# Nanobody design against a DUF5655 protein from Spirochaetia

The target was a DUF5655 domain-containing protein from Spirochaetia, and the sequence used may be just one domain of it.

Target sequence: MDIQTFFASFPESYKIYLVVNEVIDALGPSVVQITTSQIRYTASHHFAYLWIPGRYQKGRVAPLVLSIPLPYVDATVEWKEVVEVSPKVFMHHKELWTSSDLDHRLVHILRSSYAQ

Starting nanobody (VHH): EVQLVESGGGLVQPGGSLRLSCAASGFTFSSYDMAWFRQAPGKEREFVAESDTDGDITYGASVVGRFTMSRDDSKNTVYLQMNSLRAEDTAVYYCAAEKDRPGYGGTDYWGQGTLVTVSS

The site consisted mainly of strands, carrying target residues such as Q33, R40, Y49, W51, V85, S86 and H93. It also included the loops T35–Q38 and A43–H46, and Y56 from a helix. Numbering is sequential along each chain and follows no antibody scheme.

Nothing was measured experimentally: all structures and binding effects were computational predictions. Each variant was built on the running best, initially the starting nanobody, and changes were carried forward only where stated.

## 1. D33E

The binder's D33, in CDR1, lay against target R40 and formed a salt bridge with it. The predicted effect of D33E on binding, judged against the running best, was a reduction. E33 kept the bridge but no longer packed against R40, and the binder's framework F37 lost target T42, S44 and H45. The longer acid may have shifted how the nanobody sat.

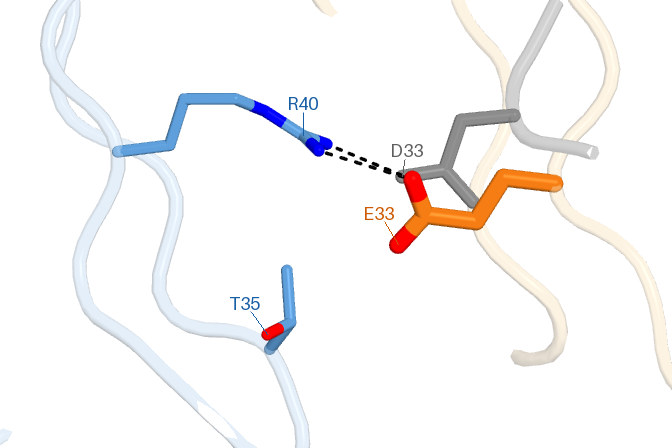
D33E beside target T35 and R40, with the old side chain gray, the new one orange and target residues blue. Here and below, any dashes link polar atoms that lie close in one sampled model; some don't hold up in repeat predictions, and the text doesn't count them.

## 2. E50T/E98R

The binder's E50 (CDR2) and E98 (CDR3) both formed salt bridges with target R40. E50 also hydrogen-bonded to target Q33 and H46, and E98 to H46 and Y49. Given E50T/E98R, modelled binding dropped. T50 only grazed Q33 and R40, while R98 put a positive charge near R40. Lost bridges and repulsion were plausible causes, though neither change was tested alone.

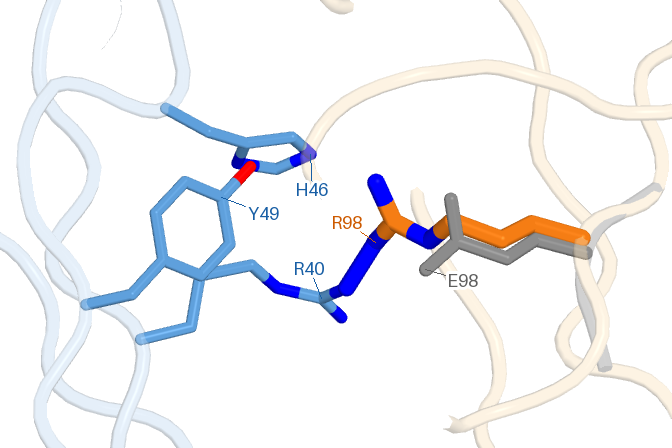
E98R with target R40, H46 and Y49, the old binder superimposed on the new pose.

## 3. G103R

The backbone of the binder's G103, in CDR3, hydrogen-bonded to target Q38 and H93. The predicted grip of the G103R variant loosened. R103 leaned on target W51 and kept the H93 bond, but the Q38 bond went, as did the contact between binder Y104 and target V85. A side chain here may have disturbed the loop's shape.

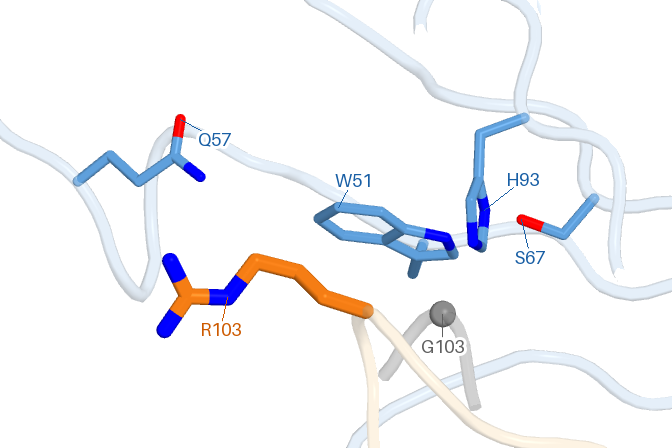
G103R with target W51, Q57, S67 and H93.

## 4. T58F

The binder's T58, in CDR2, rested against target Q33. Introduced into the running best, T58F produced a computed loss in binding. The ring reached target V31 as well as Q33, and the binder's framework F47 gained contacts with target S44 and H46. However, binder F37 lost target T42, S44 and H45, suggesting that the extra bulk displaced the framework.

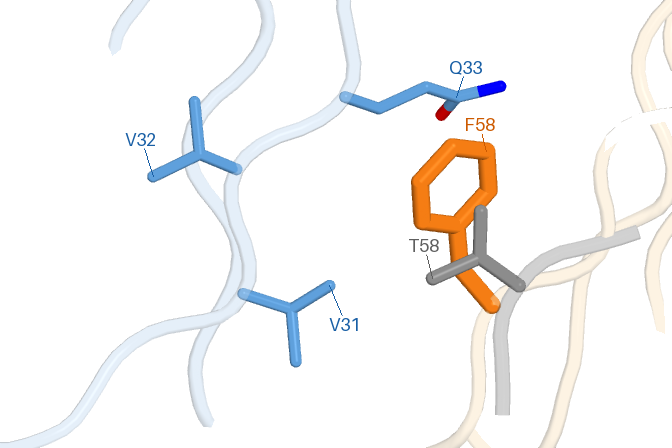
T58F with target V31, V32 and Q33.

## 5. E50H/G106D

The binder's E50 bonded to target Q33, H46 and R40, and the backbone of its G106, in CDR3, hydrogen-bonded to target Y49. E50H/G106D was predicted to impair binding severely. The variant could not be placed reliably on the target, so no contacts were available to explain this. Removing an acid from R40, replacing a flexible glycine, or both could have been responsible.

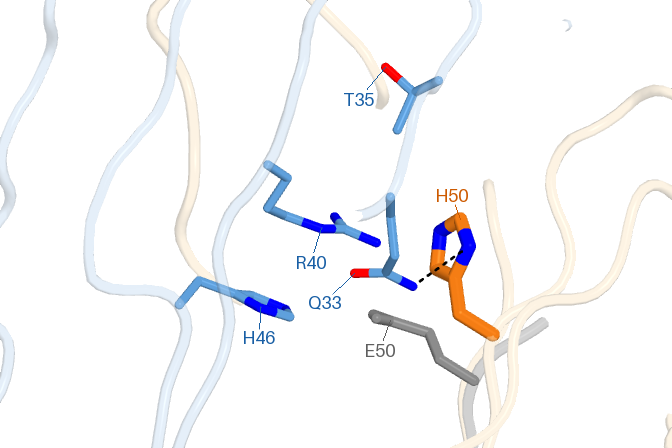
E50H with target Q33, T35, R40 and H46.

## 6. G106L

This variant changed only G106, the binder residue whose backbone bonded to target Y49. With G106L in place, the binder was predicted to underperform the running best. L106 met target V85, but the Y49 hydrogen bond disappeared. The hydrophobic contact apparently did not make up for the backbone arrangement that glycine allowed.

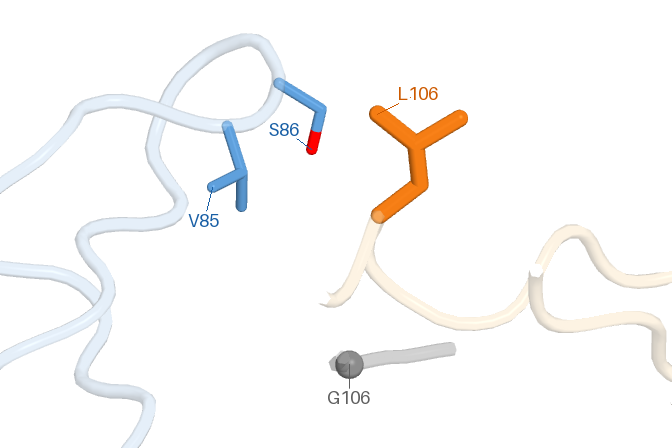
G106L with target V85 and S86, the old binder superimposed on the new pose.

## 7. T58S

T58S removed a methyl group from the binder's contact with target Q33. Its computed effect on binding was a reduction. S58 only brushed target V31, V32 and Q33, and hydrogen bonds were lost from binder E50 to target Q33 and from binder T107 to target H46. With both a larger and a smaller residue faring worse, threonine seemed well sized for this spot.

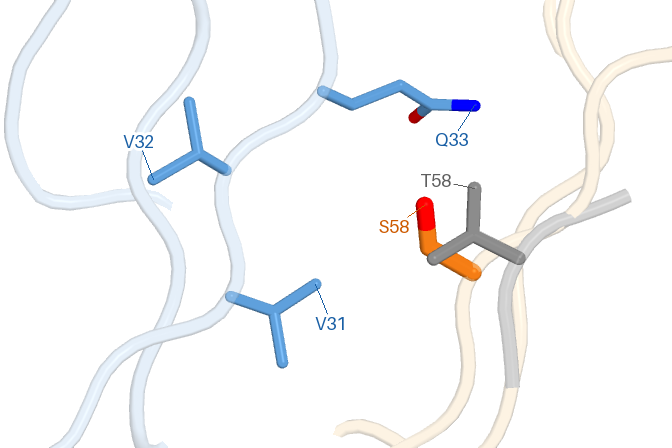
T58S with target V31, V32 and Q33.

## 8. D108V

The binder's D108, in CDR3, made only marginal contact with target V85 and S86. Given D108V, predicted binding rose, and this variant became the running best. V108 settled against S86, although binder G103 lost its bond to target Q38 and binder Y104 came away from target V85. A small hydrophobic residue probably suited this strand better than a charge with no partner.

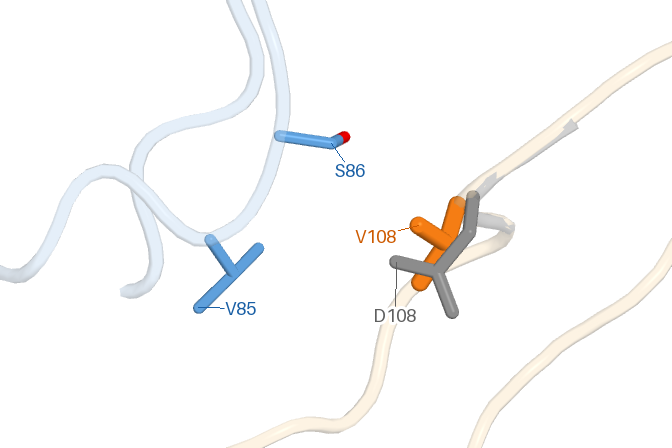
D108V with target V85 and S86.

## 9. D100E/G106T

In the binder's CDR3, D100 hydrogen-bonded to target T35 and S37, and the G106 backbone to target Y49. The modelled grip of the D100E/G106T variant loosened sharply. E100 kept both bonds. T106 pressed against target Y49 and M91 without the backbone bond, and binder V108 lost target S86. This resembled the cost of G106L, but a contribution from D100E could not be excluded.

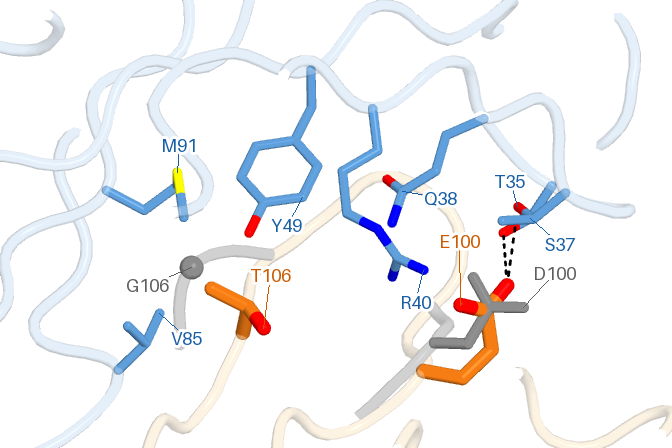
D100E/G106T with target T35, S37, Q38, R40, Y49, V85 and M91.

## 10. I57T/V108D

The binder's I57, in CDR2, had no consistent contact with the target, while its V108 lay against target S86. Introduced into the running best, I57T/V108D produced a large predicted loss in binding. Neither new residue engaged the target steadily, though binder D56 gained a hydrogen bond to the backbone of target M1. Undoing D108V likely contributed, while the share due to I57T remained unknown.

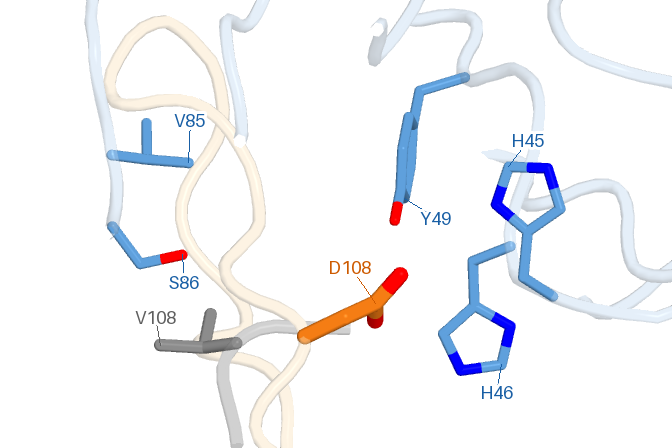
V108D with target H45, H46, Y49, V85 and S86.

## 11. G103S

In the running best, binder G103 lay loosely beside target Q38, W51, V85, M91 and H93. G103S was predicted to weaken binding greatly. S103 contacted W51 and made a backbone hydrogen bond to H93, but binder V108 lost target S86. Since both serine and arginine did worse here, the loop probably depended on glycine's conformational freedom.

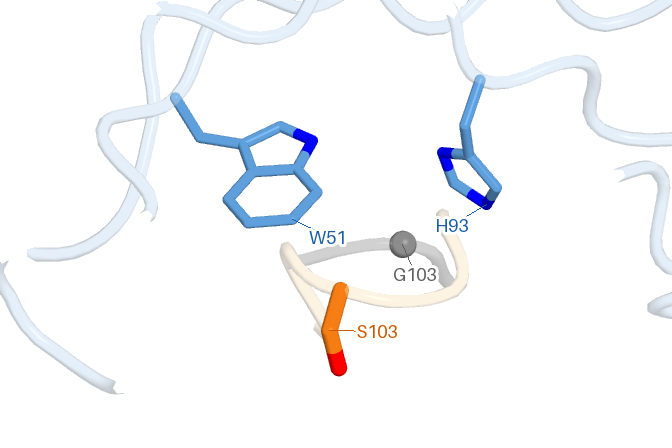
G103S with target W51 and H93.

## 12. E98V

The binder's E98 formed a salt bridge with target R40, and both hydrogen-bonded to and lay against target H46 and Y49. With E98V in place, the binder fell far short of the running best in the predictions. No dependable pose emerged. Valine's side chain can make none of those polar bonds, which suggested that the acid was an anchor.

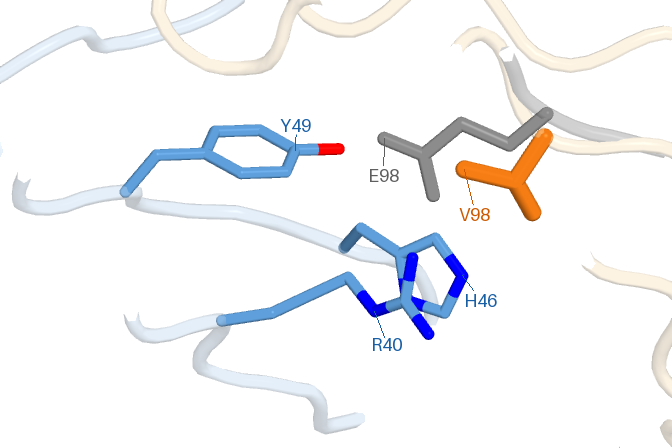
E98V with target R40, H46 and Y49, the variant superimposed on the earlier design's pose.

## 13. E98D/R101L

These changes shortened the binder's acid facing target R40, H46 and Y49, and replaced its CDR3 residue R101, which only skimmed target S37 and Q38. The predicted effect of E98D/R101L was an improvement, and the variant became the running best, keeping V108. D98 retained all the glutamate's interactions, L101 remained peripheral, and binder Y109 gained contact with target S86. A shorter acid may have seated CDR3 better, but this variant alone could not separate the two changes.

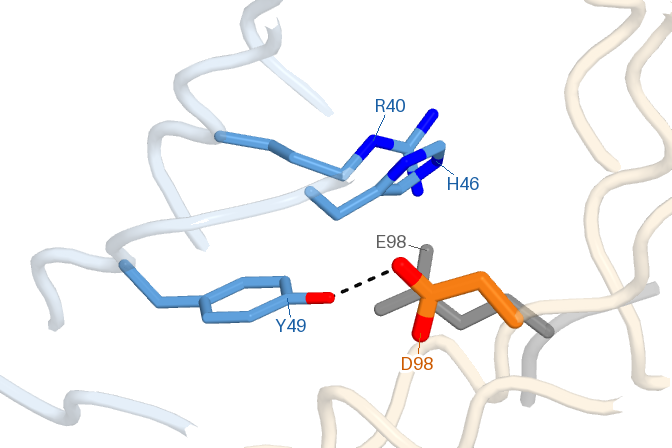
E98D with target R40, H46 and Y49.

## 14. D98E

D98E restored glutamate at the binder's contact with target R40, H46 and Y49, leaving L101 in place. Computed binding dropped. E98 kept the salt bridge and the Y49 hydrogen bond but lacked the one to H46, and binder E50 no longer packed against H46. This isolated a preference for aspartate, at least alongside L101, perhaps because it fitted the shared space around H46 better.

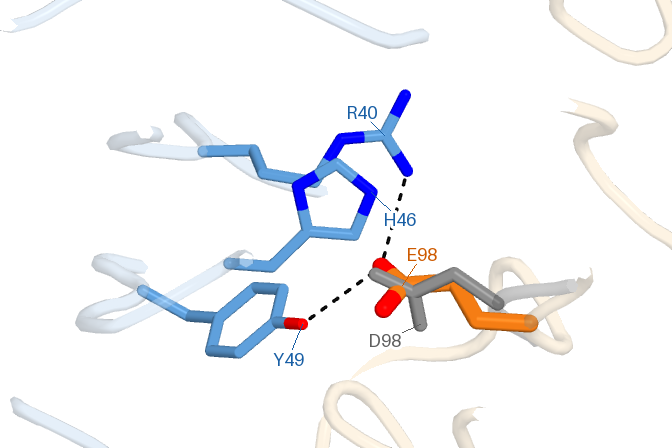
D98E with target R40, H46 and Y49.

## 15. G105A

The binder's G105, in CDR3, had only faint contact with target Q38, V85 and M91. The predicted grip of the G105A variant loosened. A105 reached target Y49, but binder D98 lost its salt bridge with target R40. Even one methyl group may have been enough to nudge the loop out of position.

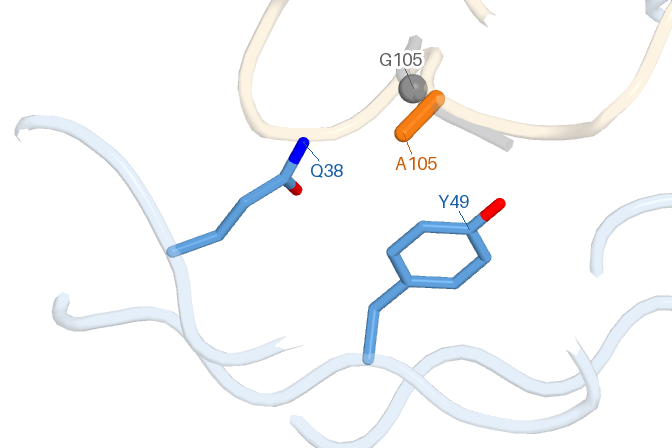
G105A with target Q38 and Y49.

## 16. T53S/D100T

The binder's T53, in CDR2, hardly reached target T36, whereas its D100 hydrogen-bonded to target T35, S37 and the T36 backbone. Introduced into the running best, T53S/D100T produced a large computed loss in binding. S53 stayed peripheral, and T100 merely brushed target S37 and Q38. Losing the carboxylate's hydrogen bonds was the likelier cause, although the changes were not separated.

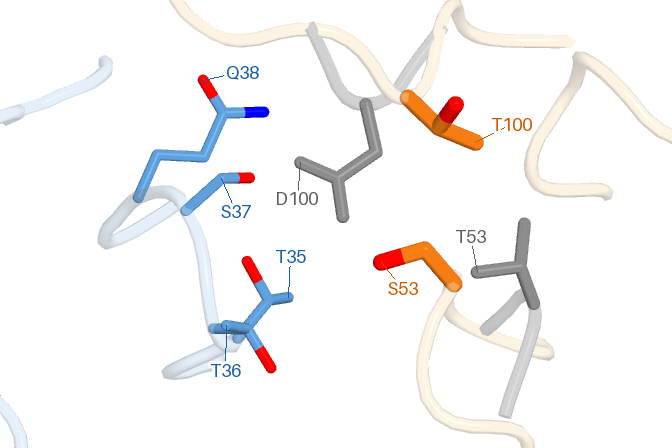
T53S/D100T with target T35, T36, S37 and Q38.

## 17. D98E/Y104G

The binder's D98 engaged target R40, H46 and Y49, while its Y104, in CDR3, only grazed target V85. D98E/Y104G was predicted to impair binding. E98 kept those partners, and the backbones of binder G103 and G104 bonded to target Q38. However, hydrogen bonds from binder D100 to target T35 and from binder V108 to target S86 were lost. D98E had already done worse alone, so the effect of Y104G was unclear.

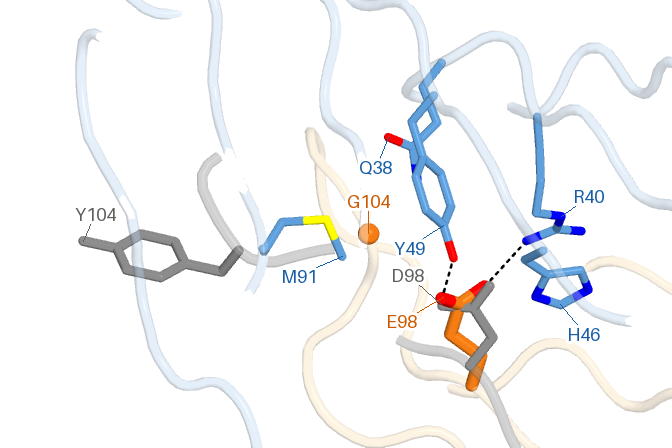
D98E/Y104G with target Q38, R40, H46, Y49 and M91.

## 18. G106F

By this stage, binder G106 touched target Y49, V85 and M91 only lightly. With G106F in place, the binder was predicted to underperform the running best by a wide margin. F106 lay against V85, and binder E50 lost its packing against target H46. As with leucine, reaching V85 did not pay, probably because a side chain here distorted CDR3.

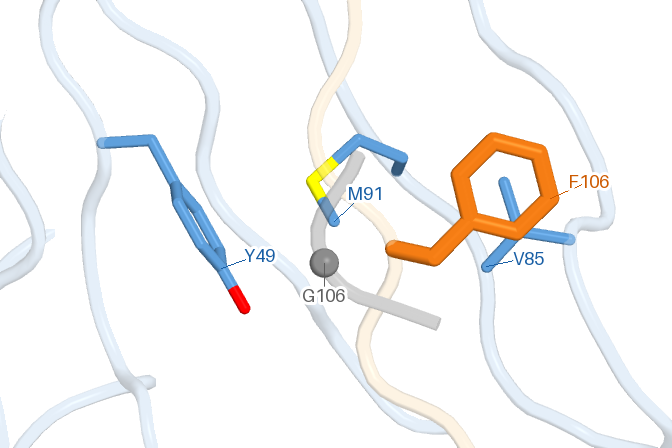
G106F with target Y49, V85 and M91.

## The final design

The best design overall was variant 13, carrying E98D/R101L/D108V. It was predicted to bind better than the starting nanobody, with a confidently modelled interface.

Final sequence: EVQLVESGGGLVQPGGSLRLSCAASGFTFSSYDMAWFRQAPGKEREFVAESDTDGDITYGASVVGRFTMSRDDSKNTVYLQMNSLRAEDTAVYYCAADKDLPGYGGTVYWGQGTLVTVSS

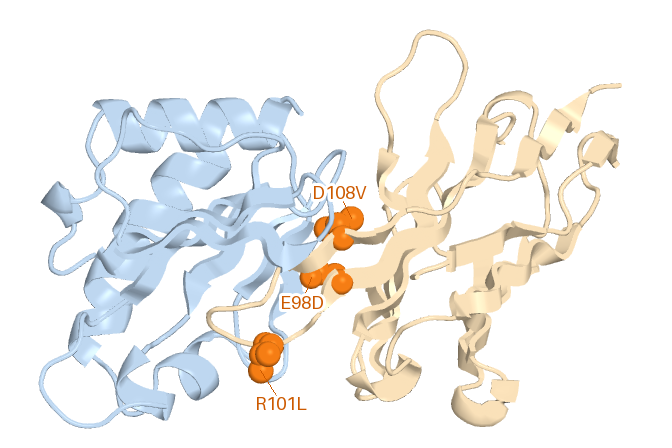
The final complex, with the target pale blue, the binder pale orange and the side chains that differ from the start as orange spheres.

## What this target wants from a binder

The predictions favored a cluster of acids around target R40, supplied by binder D33, E50 and D98, with the last two also bonding to target H46. Length mattered, as aspartate beat glutamate at both 33 and 98. Binder D100 supplied another acid, hydrogen-bonded to the target's T35–S37 loop.

Around this polar center, the models favored threonine at binder 58, against target Q33, and valine over aspartate at 108, where the binder's V108 backbone and Y109 met target S86. Binder P102 lay against target S37, W51 and Y56, and framework F37, R45, F47 and W110 covered target V31, T42 and S44–H46. Those binder positions were never varied, and the benefit of L101 was never isolated.

The predictions argued against removing or reversing the charges facing R40, and against adding side chains at binder G103, G105 or G106. Replacements for these glycines often made a new local contact, yet every such variant was predicted to bind worse.